The starting design is a 115-residue nanobody that rests against the divalent-cation tolerance protein CutA, from a candidate division WOR-3 bacterium, mainly through its CDR2 and CDR3 loops. Nothing here has been assayed: all structures and effects on binding are a model's predictions.

Target sequence: MEENIILIICTFPDKDSALKVSKFLIQNKLAACVNIFPCESFFYWENKLSEEKEYIAFIKTREKLFEKVKKEIEKIHPYSIPEIISFKISNVNEKYFEWVLRETKEVNI

Starting nanobody: QVQLQESGGGLVQPGGSLRLSCAASGSPISKKVSGWYRQPPGKQREWVATINQDGYTNYADSVKGRFAISRDNAKNTVYLQMNDLKPEDTAVYYCNATEFRVTSWGQGTQVTVSS

Backbone model:
Amino acid sequence: MEENIILIICTFPDKDSALKVSKFLIQNKLAACVNIFPCESFFYWENKLSEEKEYIAFIKTREKLFEKVKKEIEKIHPYSIPEIISFKISNVNEKYFEWVLRETKEVNI
Amino acid sequence: QVQLQESGGGLVQPGGSLRLSCAASGSPISKKVSGWYRQPPGKQREWVATINQDGYTNYADSVKGRFAISRDNAKNTVYLQMNDLKPEDTAVYYCNATEFRVTSWGQGTQVTVSS
């Protein structure tokens, strides 16, 4: 298969920042779809347990666009160390796969 | 933990200029993402501008071309130059700074643009 698609997970401190990044990605054809969910996060930072209300974005796009998406998010993300991780989509229905490709930029190697 | 204190707000006529300062203490802002936000009367706080640790700047459409965010790492201070001010720019202006995903906020400074 010449093209693979991925799910990118990225977290945000508030809904507005999640929406701004998502709109940028969609409008520039760097992602086909973004789902945004509220979440609660727990983690240690500087030896302190932190509890945060955040927003998580599920970003569907081409695997080959990951580096471009990452770089663009890093430019505008309100966190200094943003979470930007990806999962390969192992199985996808054909019509949805084709739609993702139509809505995103081709990357030539 | 960084502490932030805004200054430079005040009363200004339409078309005027102000420069806001956000003085940081307790840790360096050079490693943080810094931003300016504003809360207009009776409205929710809204994003104005951001400068990241690499120096990339971003602006809300409503202020693009009129406002400029900058950072002086030696003075541990972030600035917002506000030009061509309009009555709709009236708000309490807040600065923030984020390291990792932990954000600190200042207490705000009032900007009033009287028509």

Residues are numbered sequentially along each chain, not by an antibody scheme. The nanobody's CDR3, from T98 to V102, lies against the target's aromatic residues F43, W45 and Y79 and hydrogen-bonds to the loop backbone at S80 and I81. CDR2 meets a target helix at E74, K75 and I76. Nanobody V33 in CDR1 touches target P78 and S80, while framework residue W47 rests on target K20.

The first step, E99L in CDR3, is predicted to leave the stability of the complex about the same. The glutamate lies against target W45, close to the like charge of target E46. Leucine keeps the W45 contact and removes the charge, so the repulsion appears to cost little. The starting design remains the current lead.

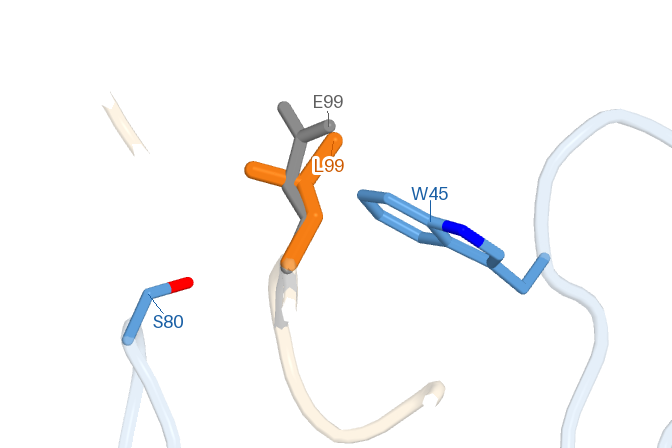
E99L beside target W45 and S80, with the old side chain in gray, the new one in orange and target residues in blue. Throughout, dashed lines are the polar contacts of just the one model drawn; the description keeps to bonds found in a majority of the models.

V33A/F100L, spanning CDR1 and CDR3, is predicted to destabilize the complex greatly. In the current lead, V33 touches target P78 and S80, and F100 sits among target F43, W45 and I81. The variant cannot be placed reliably, so its contacts are unknown. Shrinking two hydrophobic side chains plausibly removes too much packing, but their effects cannot be separated. Neither is kept.

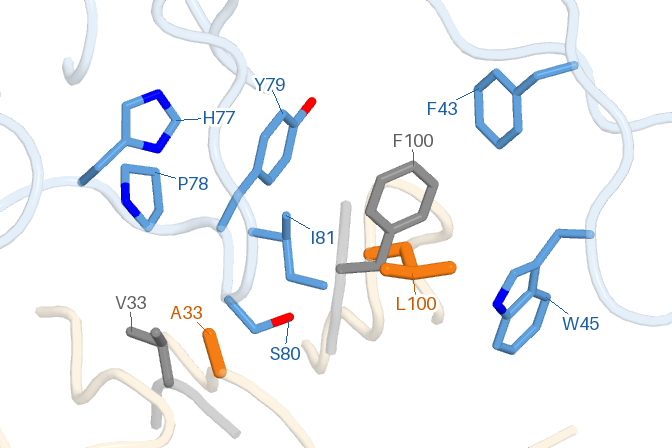
V33A/F100L with target F43, W45 and the loop from H77 to I81.

T98R in CDR3 is predicted to stabilize the complex. Threonine reaches only target Y79, whereas arginine also lies against target P13 and P78. Nanobody N52 gains a hydrogen bond to the backbone of target K75 as well. The arginine forms no salt bridge, so its benefit in this setting may come from the reach of its long side chain. This variant becomes the current lead.

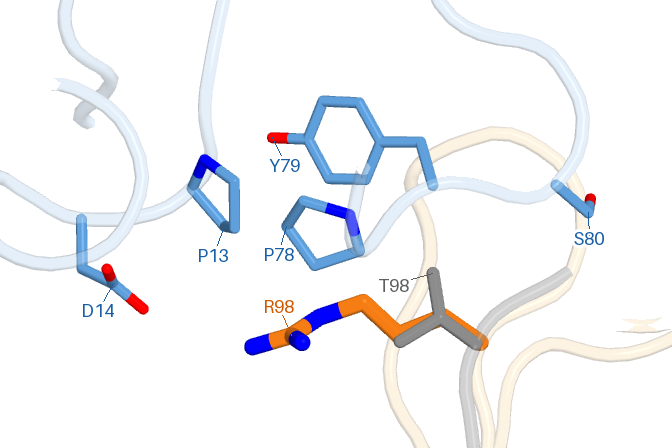
T98R with target P13, D14, P78, Y79 and S80.

With Y59I in CDR2, predicted stability is essentially unchanged. The tyrosine only grazes target K20, and isoleucine makes no persistent contact. A position so peripheral probably has little to lose, and the current lead keeps Y59.

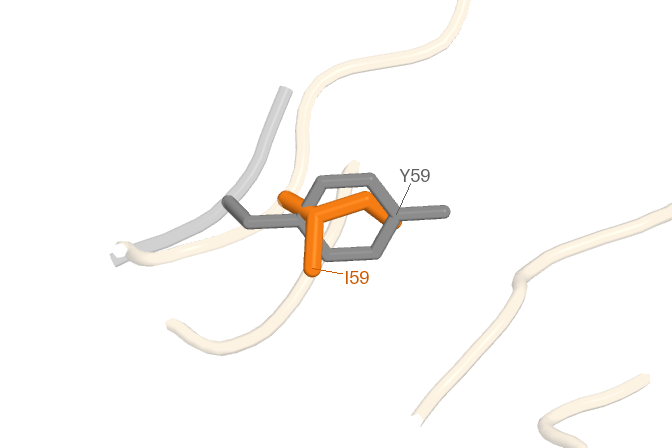
Y59I, with no target residue near enough to be drawn.

N58D, also in CDR2, is predicted neither to stabilize nor to destabilize the complex. Asparagine hydrogen-bonds to the backbone of target K75 and touches I76. Aspartate retains the I76 contact but exchanges the hydrogen bond for a salt bridge with target K20. The trade seems roughly even, and N58 stays.

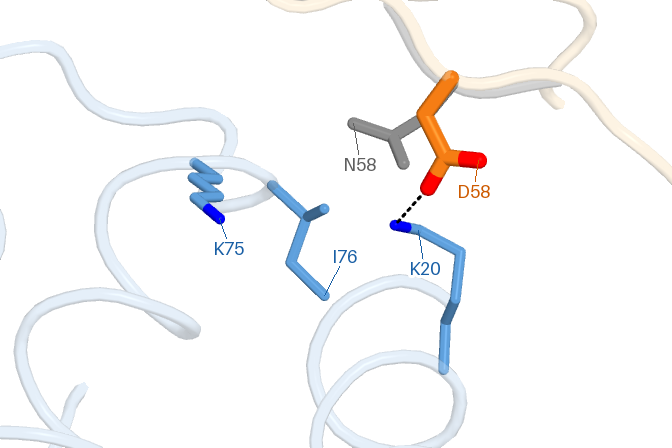
N58D with target K20, K75 and I76.

The next step, Q53Y in CDR2, is predicted to destabilize the complex severely. Glutamine fits against target S80 and hydrogen-bonds to its backbone. No dependable arrangement emerges for the tyrosine variant, so any explanation is tentative: a rigid ring may be unable to fit where the slender, flexible glutamine places its amide. Q53 is retained.

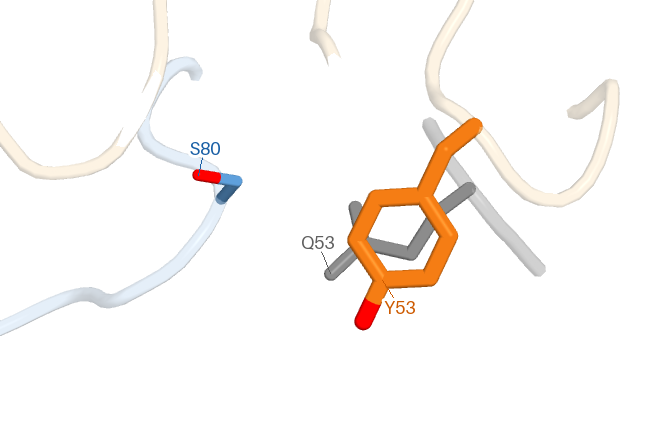
Q53Y beside target S80.

N58T makes no appreciable difference to predicted stability. Threonine still touches target I76 but gives up the hydrogen bond to the K75 backbone, and nanobody N52 loses its bond to the backbone of target E74. Neither bond appears indispensable. The current lead is unchanged.

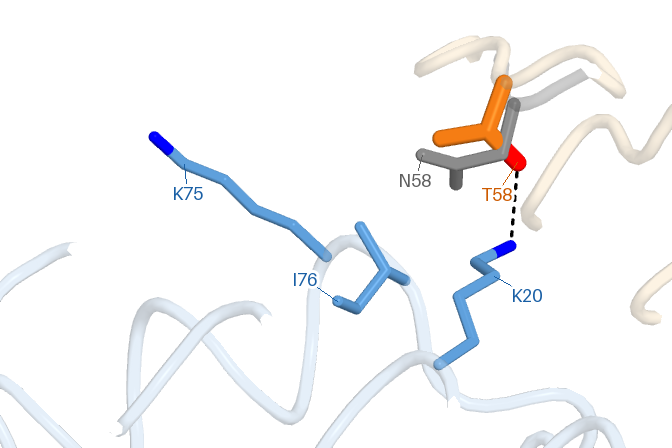
N58T with target K20, K75 and I76.

At the same position, N58F is predicted to destabilize the complex and is set aside. The ring lies against target K75 and I76 but cannot make the asparagine's hydrogen bond. Nanobody N52 loses its bond to target E74, and nanobody Y56 loses contact with K75. Since threonine sheds the same hydrogen bonds without penalty, the likelier cause is the bulk of the ring disturbing its neighbors.

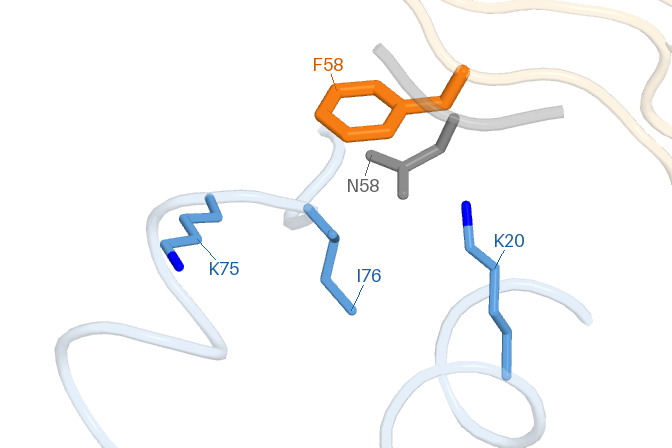
N58F with target K20, K75 and I76.

For Y56I in CDR2, the predicted effect is neutral. Isoleucine rests against target K75 as tyrosine does, although the bond from nanobody N52 to target E74 again disappears. Lysine has a long aliphatic stretch that can pair with either kind of side chain, which may explain the tolerance. The current lead keeps Y56.

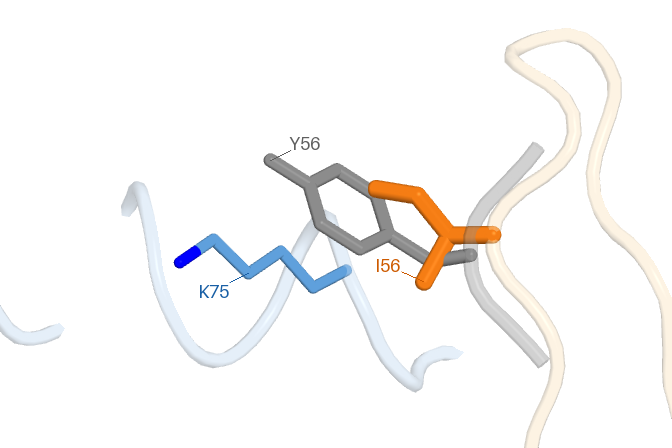
Y56I beside target K75.

T50Q, at the start of CDR2, is predicted to stabilize the complex. Threonine has no lasting contact with the target, while the longer glutamine hydrogen-bonds to the backbone of target I76 and H77, where the helix gives way to a loop. Helix ends often expose unpaired backbone groups, and reaching them probably accounts for the gain. T50Q joins T98R in the current lead.

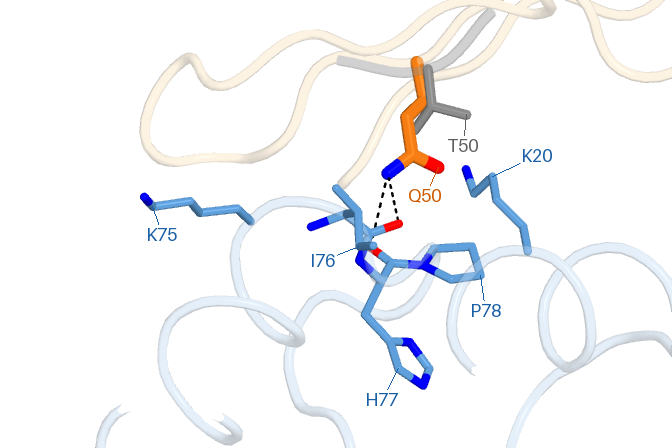
T50Q with target K20, K75, I76, H77 and P78.

E99L, repeated on this new background, leaves predicted stability much as it is. Leucine preserves the contact with target W45 and removes the like charge near E46, while nanobody N58 loses its bond to the backbone of target K75. Removing the charge again brings no net benefit, and E99 stays.

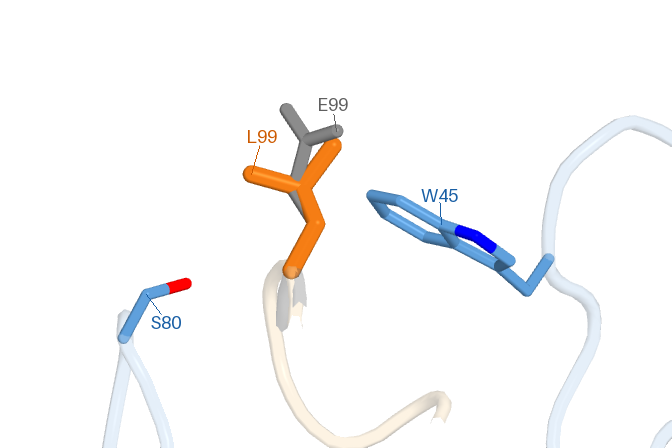
E99L with target W45 and S80.

N58E/R101Y, spanning CDR2 and CDR3, is predicted to destabilize the complex greatly. In the current lead, N58 hydrogen-bonds to target K20 and the K75 backbone; glutamate keeps only the contact with I76. Nanobody R101 hydrogen-bonds to target S41 and forms a salt bridge with E54. Tyrosine lies against target F43, E54 and Y79 but makes neither polar interaction. Backbone bonding to target S80 also shifts from nanobody F100 to K31 and E99. Losing the positive charge beside E54 is a plausible cause, though the pair does not isolate it. Both substitutions are discarded.

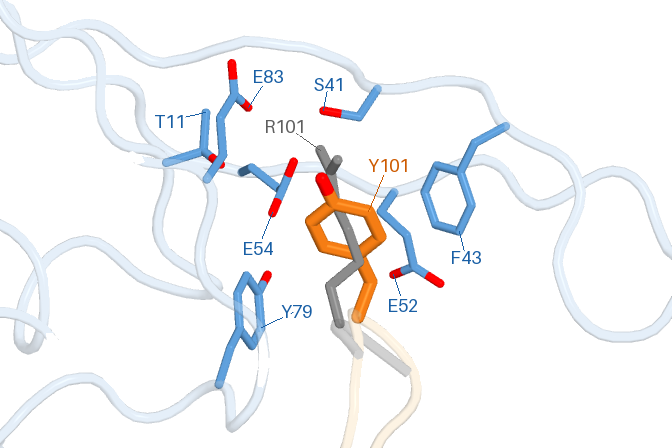
R101Y with target T11, S41, F43, E52, E54, Y79 and E83.

Within CDR3, R98G/V102I is predicted to stabilize the complex. Glycine surrenders the arginine's contacts with target P13, P78 and Y79 and instead makes a backbone-to-backbone hydrogen bond with S80. At position 102, where valine by now touches only target W45, isoleucine reaches F43 too. The backbone pairing rearranges: nanobody E99 bonds to target S80 and I81, nanobody K31 bonds to S80, and nanobody F100 releases its bonds to S80. E99 also no longer sits close to target E46.

Glycine's flexibility may let the loop settle in a way that outweighs the arginine's packing, or the larger isoleucine may supply the gain. Neither can be credited alone, and both pass into the current lead.

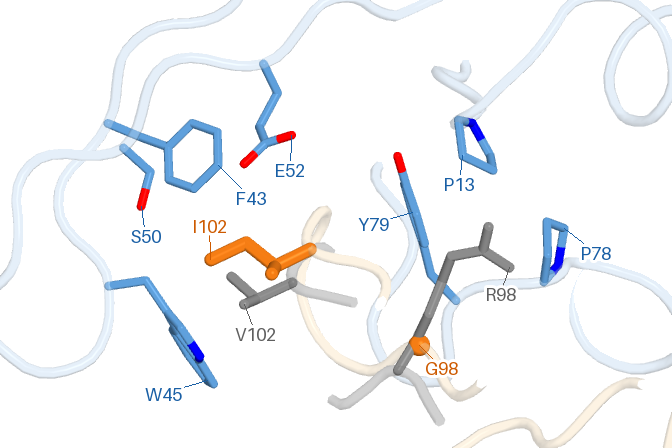
R98G/V102I with target residues including P13, F43, W45, P78 and Y79.

F100L, now made alone, is predicted to destabilize the complex. Phenylalanine touches target F43, W45 and I81, whereas leucine misses F43. Nanobody R101 also loses its hydrogen bond to target S41, and a new bond from the backbone of nanobody Q1 to target E46 does not compensate. Leucine probably fills this hydrophobic site less completely, and F100 is kept.

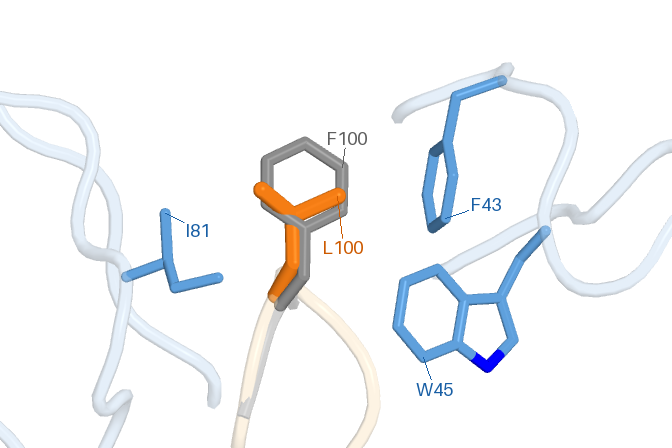
F100L with target F43, W45 and I81.

With F100W, the prediction is a large destabilization. Tryptophan touches target W45 and I81 and bonds to S80 through its backbone, but it loses F43. The backbone bonds from nanobody G98 and E99 to the target loop also vanish. The larger ring seems to fit only by disrupting that pairing, and the current lead stands.

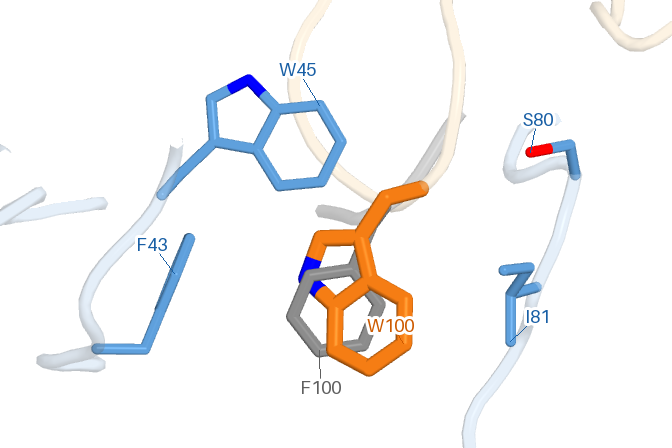
F100W with target F43, W45, S80 and I81.

F100Y is predicted to destabilize the complex, though less than tryptophan does. Tyrosine keeps the contacts with target F43, W45 and I81, and nanobody Q50 even gains one with target I76, so the contacts do not explain the result. One possibility is the cost of placing a hydroxyl in nonpolar surroundings without a partner. Phenylalanine stays.

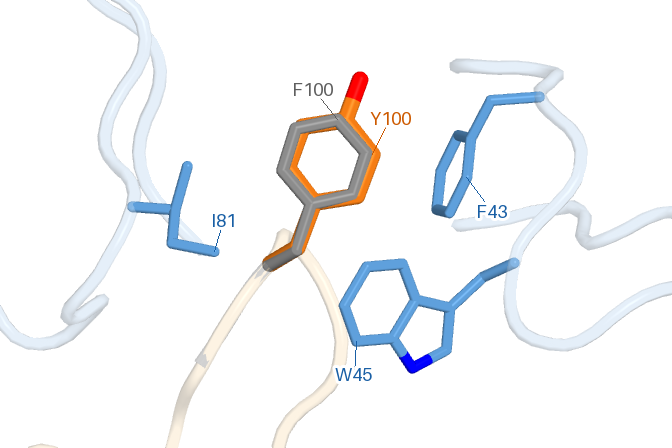
F100Y with target F43, W45 and I81.

Y56F in CDR2 is predicted to leave the complex about as stable as before. Both rings lie against target K75, suggesting, as isoleucine does at this position, that the hydroxyl contributes little. The substitution is not carried forward.

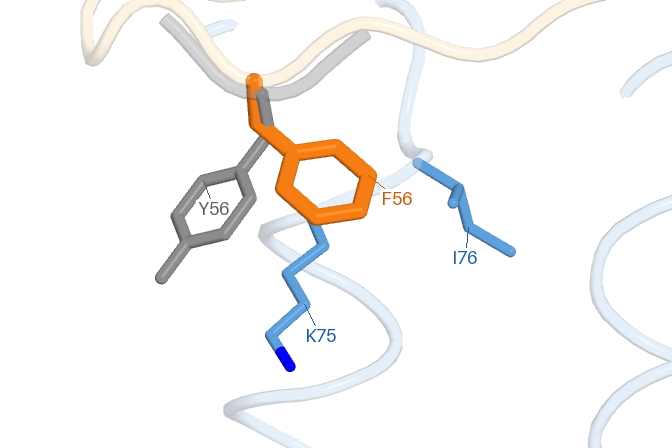
Y56F with target K75 and I76.

The best design overall carries T50Q/T98G/V102I relative to the start, with position 98 reaching glycine by way of arginine. Together these substitutions are predicted to stabilize the complex greatly, and the interface is modelled with confidence.

Final nanobody: QVQLQESGGGLVQPGGSLRLSCAASGSPISKKVSGWYRQPPGKQREWVAQINQDGYTNYADSVKGRFAISRDNAKNTVYLQMNDLKPEDTAVYYCNAGEFRITSWGQGTQVTVSS

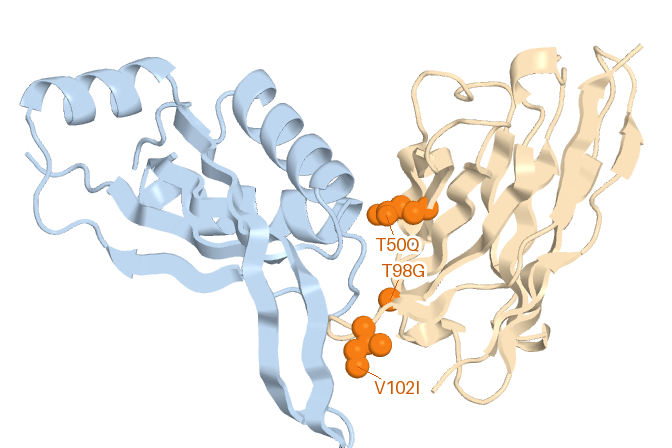
The whole final complex, with the target in pale blue, the nanobody in pale orange and the side chains that differ from the start as orange spheres.

Against this face of CutA, the predictions favor a CDR3 that pairs its backbone with target S80 and I81 while covering F43 and W45 with hydrophobic side chains. Nanobody position 100 prefers phenylalanine to leucine, tyrosine or tryptophan. Glycine at 98 and isoleucine at 102 are favored as a pair. Arginine at 101 appears worth preserving, although it is never changed alone: in the final model it hydrogen-bonds to target T11 and S41 and forms salt bridges with E54 and E83.

In CDR2, the predictions favor amide side chains that reach the target's backbone, particularly nanobody Q50 at target I76 and H77, and nanobody Q53 at target S80. Other nanobody positions are more permissive: 56 accepts tyrosine, phenylalanine or isoleucine, 58 accepts small polar or acidic residues, and the substitutions tried at 59 and 99 change little. The changes to avoid are aromatic rings at 53 or 58, replacing F100 (alone or with a smaller residue at 33), and the combination N58E/R101Y.